# Antibody Fv variants against a sulfurtransferase

Sulfurtransferase target: MADTIEVDGKQFAVDEEGYLSNLNDWVPGVADVMAKQDNLELTEEHWDIINFLREYYEEYQIAPAVRVLTKAVGKKLGKEKGNSKYLYSLFPYGPAKQACRFAGLPKPTGCV

Starting Fv, with heavy (HC) and light (LC) chains each numbered sequentially: VH: QVQLQESGPGLVKPSETLSLTCTVSGFSVSSYSLHWVRQAPGKGLEWLGVIRSSGKTFYNTPFTSRLTISVDTSKNQFSLKLSSVTAADTAVYYCARTDVRGDTHWGQGTLVTVSS VL: EIVLTQSPDFQSVTPKEKVTITCRASQSVRNPLHWYQQKPDQSPKLLIKHASTLESGIPSRFSGSGSGTDFTLTINSLEAEDAATYYCQQSYSSSWTFGQGTKLEIK

A model of the two together, with the target as the first chain:
């Protein structure tokens, strides 16, 4: 049985862990619905990371694990944001897993 | 460089099918949601429909019986067909897509006149 | 369906004055709310993306604000070339919607 989420009356298929089954169908409303399922309200700071991840995936075709994400955020957005404490404050259930899911990326591989 | 360009006949007779093609460069039609929008003379912007990368389509309600949006991945194009046209379908037609952040990119538009 | 309602429909404005245009969404669209400028016989031109981000090449007199349901486009010191029709648009969902437009004319 395929699970779905709904944005504006339109359904999106997700896998058993809640990642989009068709990554390229993503719209910004997907991130909001997924965040609400985790009891999160997305802020501009969350969207900075989500937008960064979508651009990162377009360039590299890799969903980064937490270590790579932390370094890449530090380079793009500064050291005050490129650290574990900051990223966990935004994505408390796992910065790489949670942020990649909201961003419509595949599940990060490796140590998350 | 992302580019979209509409093409097709500028004149269509009433009751016939309006057929347009959007040729894209800088991206694959299979990688994004692709939209058609139109604007009748002196009127506002009207969203017609979308085809998702999955091939699923959604059409604006007034057009559900007349509109078909399809993709040709081999030519990197997507198309619009609107059947049973009347003078009310005279408009500038735009193709568009979203970028990876959800921002929109538009073609230049092409005028289609429905006239006997 | 997410309905976008603009206000006003029409405004006659004086150069150098501040102009404010609003867009109200029938449900929250967060910040994928965009503003376009369209001059006669031209394609729509993106001004503001994601509610408040100024598109490259757009003069700094244009600004956008708001989130959720209530959005504002502001022209801080109107110039004659700003006479145009302005549209808001949401891309929050797969089905786009546009506001009905706001026409600005110079007095």
């Amino acid at each position: 049985m395929a699970d779905t989420i709904e944005v504006d009356g339109k359904q999106f298929a997700v896998d058993e862990e809640g990642y989009l089954s068709n990554l390229n169908d993503w719209v910004p409303g997907v991130a909001d619905v997924m965040a609400k399922q985790d009891n999160l309200e997305l802020t501009e700071e969350h969207w900075d990371i989500i937008n960064f991840l979508r651009e990162y995936y377009e360039e590299y075709q890799i969903a980064p694990a937490v270590r790579v994400l932390t370094k890449a955020v530090g380079k793009k957005l500064g050291k005050e944001k490129g650290n574990s404490k900051y990223l966990y404050s935004l994505f408390p259930y796992g910065p790489a897993k949670q942020a990649c899911r909201f961003a419509g990326l595949p599940k990060p591989t490796g140590c998350v | 460089q992302v580019q979209l360009q509409e093409s097709g006949p500028g004149l269509v007779k009433p009751s016939e099918t309006l057929s347009l093609t959007c040729t894209v460069s800088g991206f694959s039609v299979s990688s994004y949601s692709l939209h058609w929008v139109r604007q009748a003379p002196g009127k506002g912007l009207e969203w017609l429909g979308v085809i998702r990368s999955s091939g699923k389509t959604f059409y604006n309600t007034p057009f559900t019986s007349r509109l078909t949006i399809s993709v040709d991945t081999s030519k990197n194009q997507f198309s619009l067909k609107l059947s049973s046209v009347t003078a009310a379908d005279t408009a500038v037609y735009y193709c568009a897509r979203t970028d990876v952040r959800g921002d929109t990119h538009w073609g230049q538009g092409t005028l289609v006149t429905v006239s006997s | 369906e997410i309905v976008l309602t603009q206000s006003p429909d029409f405004q006659s404005v004086t150069p150098k004055e501040k102009v404010t245009i609003t867009c109200r969404a029938s449900q929250s669209v967060r910040n994928p709310l965009h503003w376009y400028q369209q001059k006669p016989d031209q394609s729509p031109k993106l001004l503001i993306k994601h509610a408040s981000t100024l598109e490259s090449g757009i003069p700094s007199r244009f600004s956008g604000s708001g989130s959720g349901t209530d959005f504002t486009l502001t022209i801080n010191s109107l110039e004659a070339e700003d006479a145009a029709t302005y549209y808001c648009q949401q891309s929050y969902s797969s089905s786009w919607t546009f506001g009905q437009g706001t026409k600005l004319e110079i007095k």

All structures and binding effects described here were computed, not measured.

## LC R30I

LC Arg30, in CDR-L1, formed salt bridges with target Asp32 and Glu41 and hydrogen-bonded to the Leu42 backbone. Its replacement by isoleucine greatly reduced predicted engagement relative to the parent, here the starting Fv. The mutant could not be placed reliably, probably because a short hydrocarbon side chain cannot pair with this acidic patch.

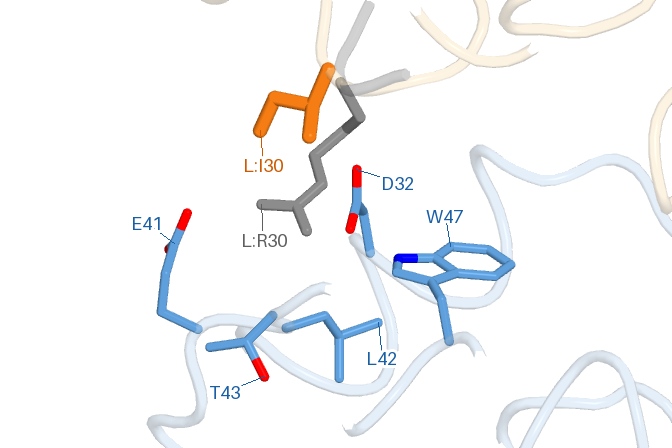
LC R30I laid onto the parent's pose, with the old side chain gray, the new one orange, and target residues including Asp32, Glu41 and Leu42 blue. Dashes in these pictures mark polar contacts in a single prediction; the text follows the consensus of the predictions, so the two can differ.

## LC R30I and LC Y92P

R30I was paired with replacement of LC Tyr92, in CDR-L3, which hydrogen-bonded to target Asp32 and, backbone to backbone, to Gly29. The pair severely compromised predicted affinity, and no dependable complex emerged. Proline lacks both the hydroxyl and the backbone NH, but R30I alone had already caused a large loss.

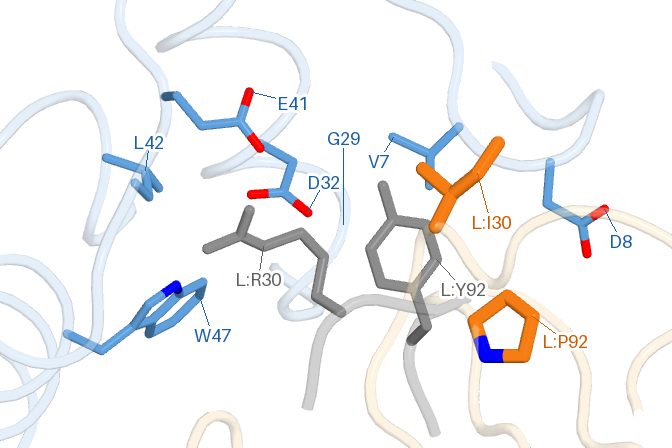
LC R30I and Y92P overlaid on the parent's pose near target Gly29, Asp32 and Glu41.

## HC S31D and HC S53M

HC Ser31, in CDR-H1, grazed target Asn24, while HC Ser53, in CDR-H2, hydrogen-bonded to target Asn22, Asp25 and the Asn24 backbone. The mutant's affinity was estimated to be far below the parent's. Its orientation was uncertain, although methionine plausibly disrupted a polar network suited to a small hydroxyl.

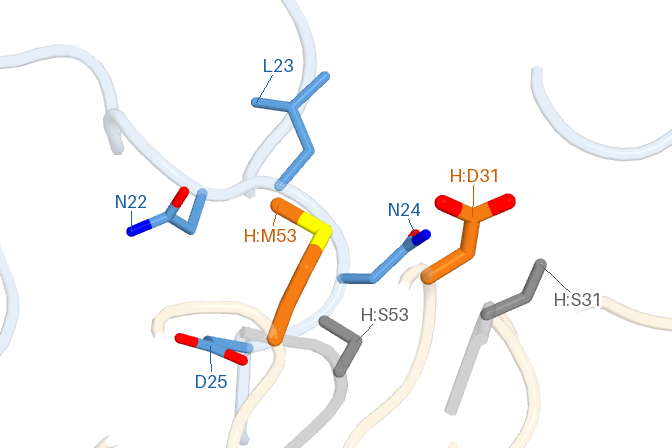
HC S31D and S53M beside target Asn22, Asn24 and Asp25.

## HC V100T

HC Val100, in CDR-H3, rested against target Glu55 and Glu58, with its backbone hydrogen-bonded to Arg54. Carrying threonine, the Fv was predicted to bind less readily. HC Thr100 kept the backbone bond and gained a hydrogen bond to target Glu58, while its packing shifted to Arg54. The added bond may not have repaid the cost of desolvating a hydroxyl.

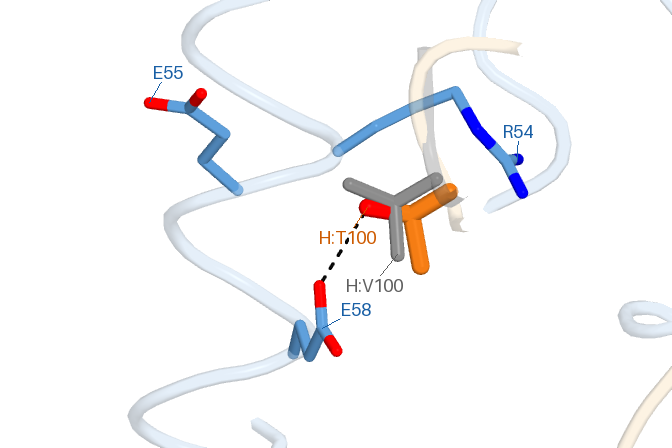
HC V100T with target Arg54, Glu55 and Glu58.

## LC R30Y and LC S94E

These replacements changed LC Arg30, the partner of target Asp32 and Glu41, and LC Ser94, a CDR-L3 residue that brushed target Phe12 and Val27. The mutant was expected to fall far short of the parent in binding. No binding mode was resolved. As with R30I, losing the positive charge was a likely cause, though the glutamate may have contributed.

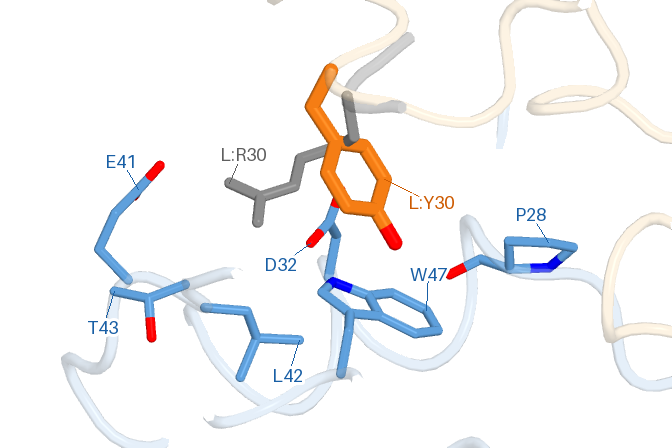
LC R30Y superimposed on the parent's pose near target Asp32, Glu41 and Trp47.

## HC F58W and LC S94K

HC Phe58, in CDR-H2, lay against target Lys10, and LC Ser94 bordered target Phe12 and Val27. With tryptophan and lysine in their places, modelled engagement was strongly impaired. The geometry was unreliable, leaving crowding or charge repulsion near target Lys10 as conjectures.

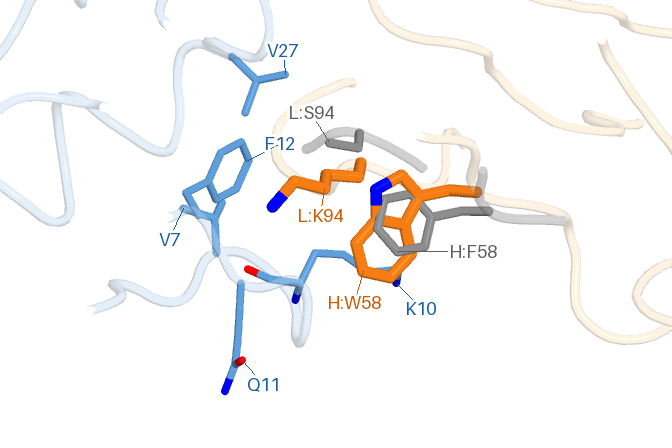
HC F58W and LC S94K laid onto the parent's pose near target Lys10, Phe12 and Val27.

## HC S53R and HC F58E

HC Ser53 bonded to target Asn22, Asn24 and Asp25, and HC Phe58 contacted target Lys10. The predicted effect of replacing both was a sharp drop in engagement, with no convincing arrangement of the complex. Arginine, like methionine, may have been too bulky for the serine's site, but its effect was not isolated.

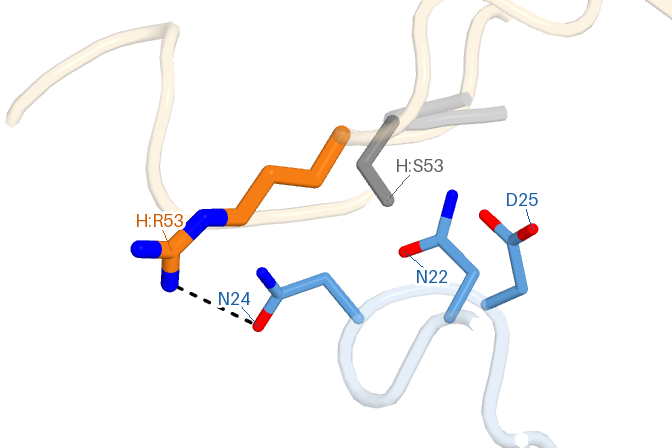
HC S53R beside target Asn22, Asn24 and Asp25.

## HC R101D and LC S93T

HC Arg101, in CDR-H3, touched target Asn51 and formed a salt bridge with Glu55. LC Ser93, in CDR-L3, hydrogen-bonded to target Asp8. The replacements greatly weakened computed affinity and left the Fv's position undetermined. Repulsion between the new aspartate and target Glu55 and Glu58 was one plausible contributor.

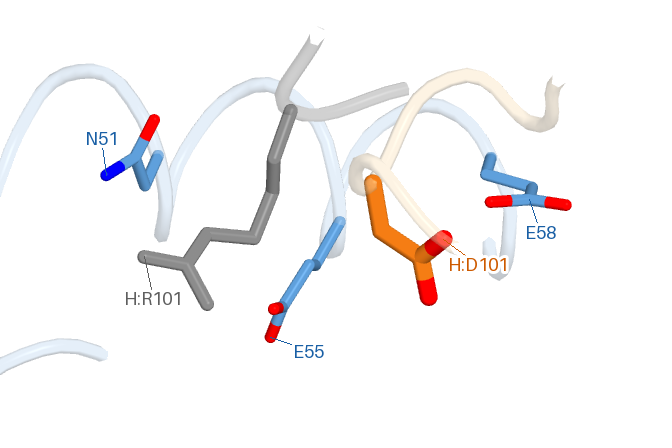
HC R101D with target Asn51, Glu55 and Glu58.

## LC N31K and LC P32Y

In CDR-L1, LC Asn31 had no persistent target contact, and LC Pro32 sat against target Pro28. Estimated affinity was higher than the parent's, and this mutant became the parent.

LC Tyr32 retained the contact with target Pro28, reached Trp47 and hydrogen-bonded to Asn51, whereas LC Lys31 only skimmed target Glu44. LC Arg30 also gained packing against target Trp47, while HC Ser53 lost its bond to target Asn22. The contacts suggested a benefit from the tyrosine's ring and hydroxyl, although neither replacement was tested alone.

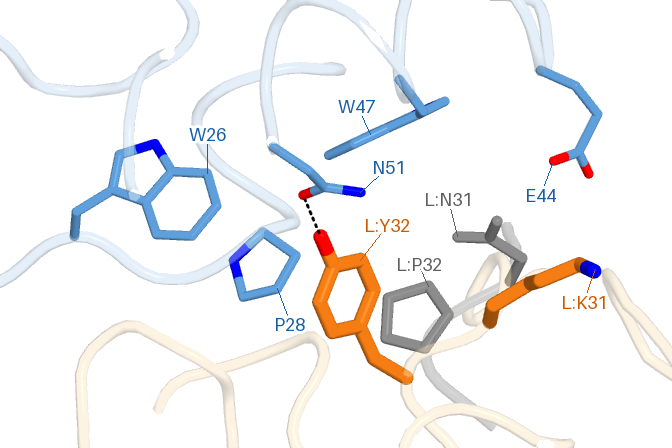
LC N31K and P32Y with target Pro28, Glu44, Trp47 and Asn51.

## HC K56S and HC R101S

HC Lys56, in CDR-H2, made no lasting target contact, while HC Arg101 paired with target Glu55. With serine at both positions, the Fv was predicted to bind more readily, and both replacements were carried forward.

HC Ser101 packed against target Glu58, HC Ser33 bonded to the target Asn24 backbone, and HC Phe58 reached target Phe12. These gains may have outweighed the lost salt bridge, the separation of LC Ser93 from target Asp8, and the approach of HC Asp99 to the like-charged target Glu58.

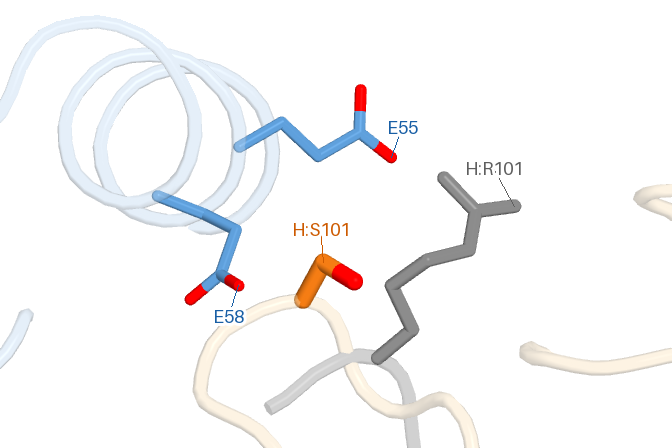
HC R101S beside target Glu55 and Glu58.

## HC F58P

HC Phe58 now contacted target Lys10 and Phe12. Given proline there, the mutant was expected to bind about as well as the parent, which was retained. HC Pro58 touched only target Lys10, and HC Ser33 and Val100 lost their hydrogen bonds to the target. Renewed light-chain contacts with target Asp8 and relief of the repulsion at HC Asp99 may have compensated.

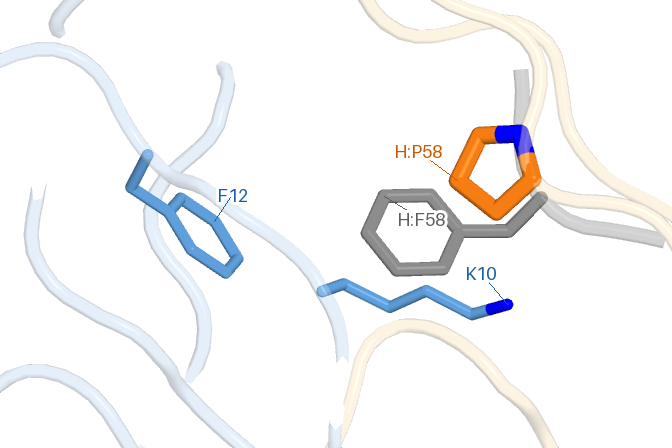
HC F58P with target Lys10 and Phe12.

## LC S93T

LC Ser93 made only glancing contact with target Asp8 and Val27 in this parent. When the Fv took on threonine, its predicted engagement was impaired. LC Thr93 packed against target Asp8, but LC Ser94 lost its packing there, as did HC Phe58 on target Phe12. The extra methyl group may have displaced these neighbours.

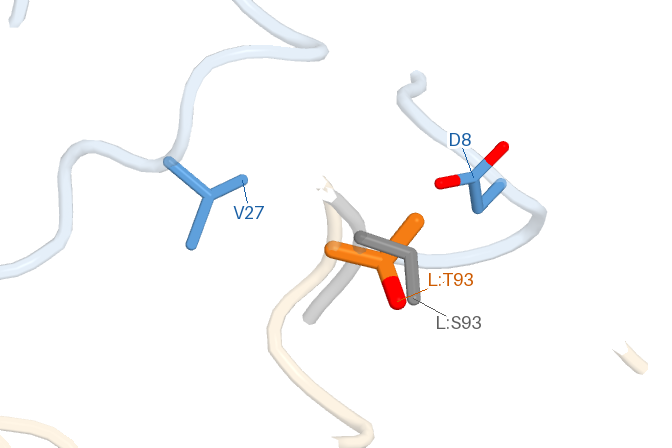
LC S93T near target Asp8 and Val27.

## HC S101E and LC Y92K

HC Ser101 touched target Glu58. LC Tyr92 lay across target Pro28, Gly29 and Asp32, hydrogen-bonding to the glycine and aspartate. Computed engagement was greatly reduced relative to the parent, and no trustworthy structure resulted. Both an acid beside target Glu58 and removal of the aromatic ring could have contributed.

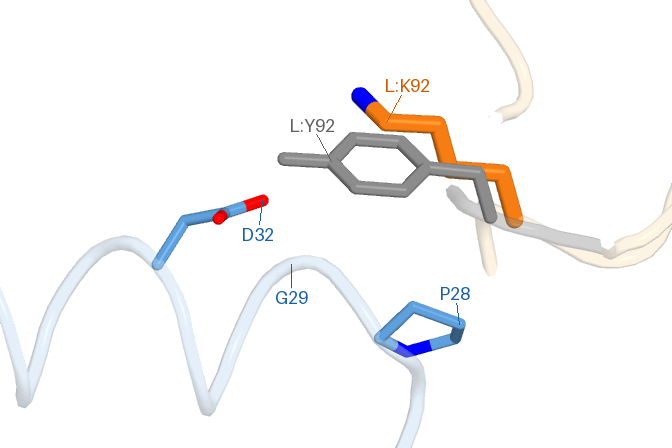
LC Y92K with target Pro28, Gly29 and Asp32.

## HC S54K and HC V100H

HC Ser54, in CDR-H2, touched target Asn22 and hydrogen-bonded to Asp25, while HC Val100 packed against and bonded to target Arg54. The replacements compromised predicted affinity. HC His100 added hydrogen bonds to target Asn24 and Glu58, but HC Lys54 lost the bond to target Asp25, and HC Phe58 left target Phe12. As with V100T, new polar contacts apparently failed to offset the costs.

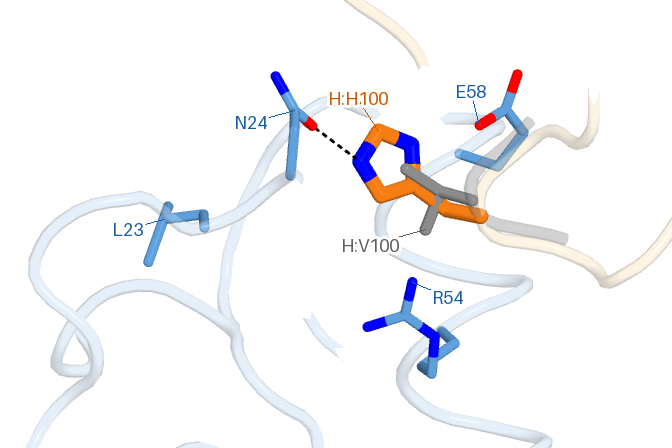
HC V100H with target Asn24, Arg54 and Glu58.

## HC D99G and LC Y92K

HC Asp99, in CDR-H3, sat against the like-charged target Glu58, and LC Tyr92 covered target Pro28, Gly29 and Asp32. The mutant's estimated affinity was much lower than the parent's. HC Gly99 scarcely reached target Glu58, and LC Lys92 kept only a marginal contact with target Pro28. Packing on target Phe12 was also lost, although HC Ser101 gained bonds to target Glu58. Removal of the tyrosine was the likelier cause, but added loop flexibility from glycine could not be excluded.

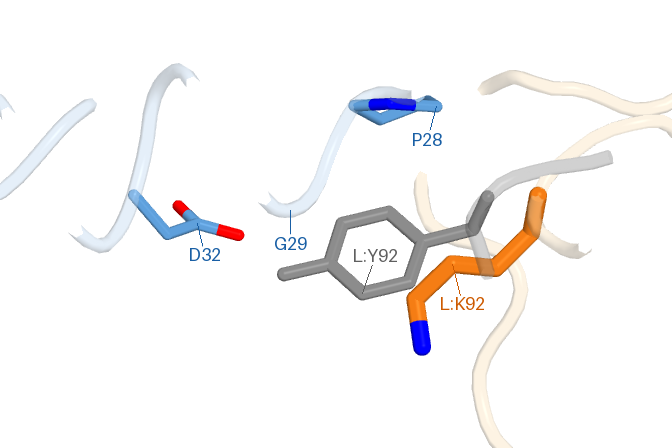
LC Y92K beside target Pro28, Gly29 and Asp32.

## LC S94P

LC Ser94 now hydrogen-bonded to target Asp8 through its backbone and side chain. With proline there, the Fv was predicted to bind more readily, and the replacement was kept.

LC Pro94 packed against target Asp8, Lys10, Phe12 and Val27, and LC Ser93 regained its bond to target Asp8. HC Asp99 moved away from target Glu58, though HC Ser33 and Arg52 lost contacts with target Asn24 and Phe12, respectively. A compact, rigid ring probably suited this partly nonpolar surface better than polar or charged side chains.

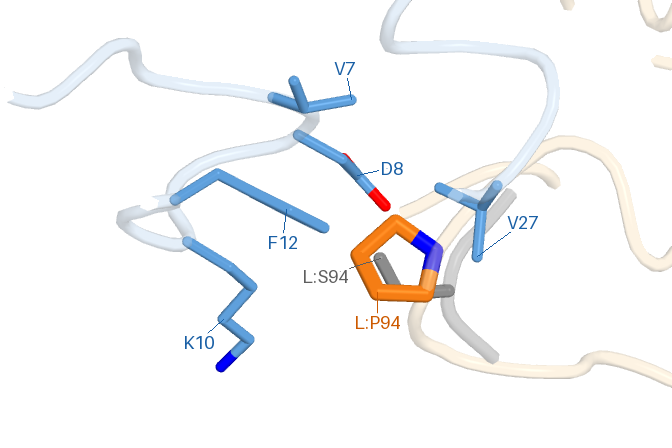
LC S94P with target Asp8, Lys10, Phe12 and Val27.

## The combined replacements

The best design carried HC K56S and R101S with LC N31K, P32Y and S94P. Its predicted binding far exceeded that of the starting Fv, and its interface was modelled with confidence.

Final sequence: VH: QVQLQESGPGLVKPSETLSLTCTVSGFSVSSYSLHWVRQAPGKGLEWLGVIRSSGSTFYNTPFTSRLTISVDTSKNQFSLKLSSVTAADTAVYYCARTDVSGDTHWGQGTLVTVSS VL: EIVLTQSPDFQSVTPKEKVTITCRASQSVRKYLHWYQQKPDQSPKLLIKHASTLESGIPSRFSGSGSGTDFTLTINSLEAEDAATYYCQQSYSPSWTFGQGTKLEIK

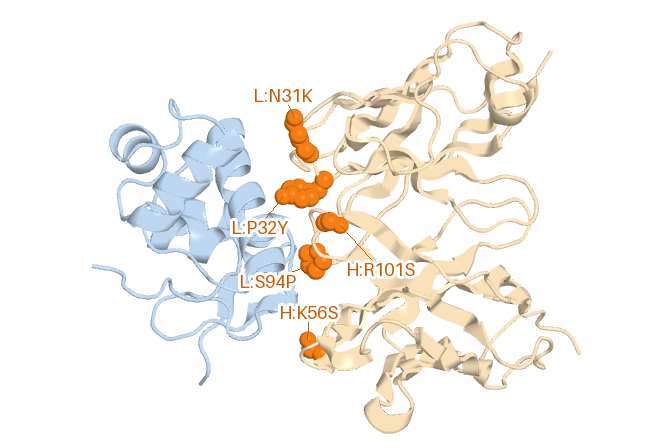
The final complex, with the target pale blue, the Fv pale orange and side chains that differ from the start as orange spheres.

## What the predictions favored

On the light chain, the predictions favored positively charged Arg30 against target Asp32 and Glu41. They also favored tyrosines that both packed and hydrogen-bonded: LC Tyr32 at target Pro28, Trp47 and Asn51, and LC Tyr92 at target Pro28, Gly29 and Asp32. Small, polar LC Ser93 suited target Asp8, and nonpolar LC Pro94 suited target Phe12 and Val27.

On the heavy chain, the preferred arrangement surrounded target Asp25 with HC Arg52 and the small hydroxyls of HC Ser53 and Ser54. Nonpolar HC Val100 lay against target Arg54 and Glu58, and HC position 58 tolerated either phenylalanine or proline. Serine was favored at HC position 101, at least together with HC K56S.

The predictions argued against removing the charge of LC Arg30 and against threonine at LC position 93 or HC position 100. Less certainly, because the evidence came from paired replacements, they disfavored losing LC Tyr92, enlarging HC Ser53 or Ser54, and placing an acid at HC position 101 or a charge at LC position 94.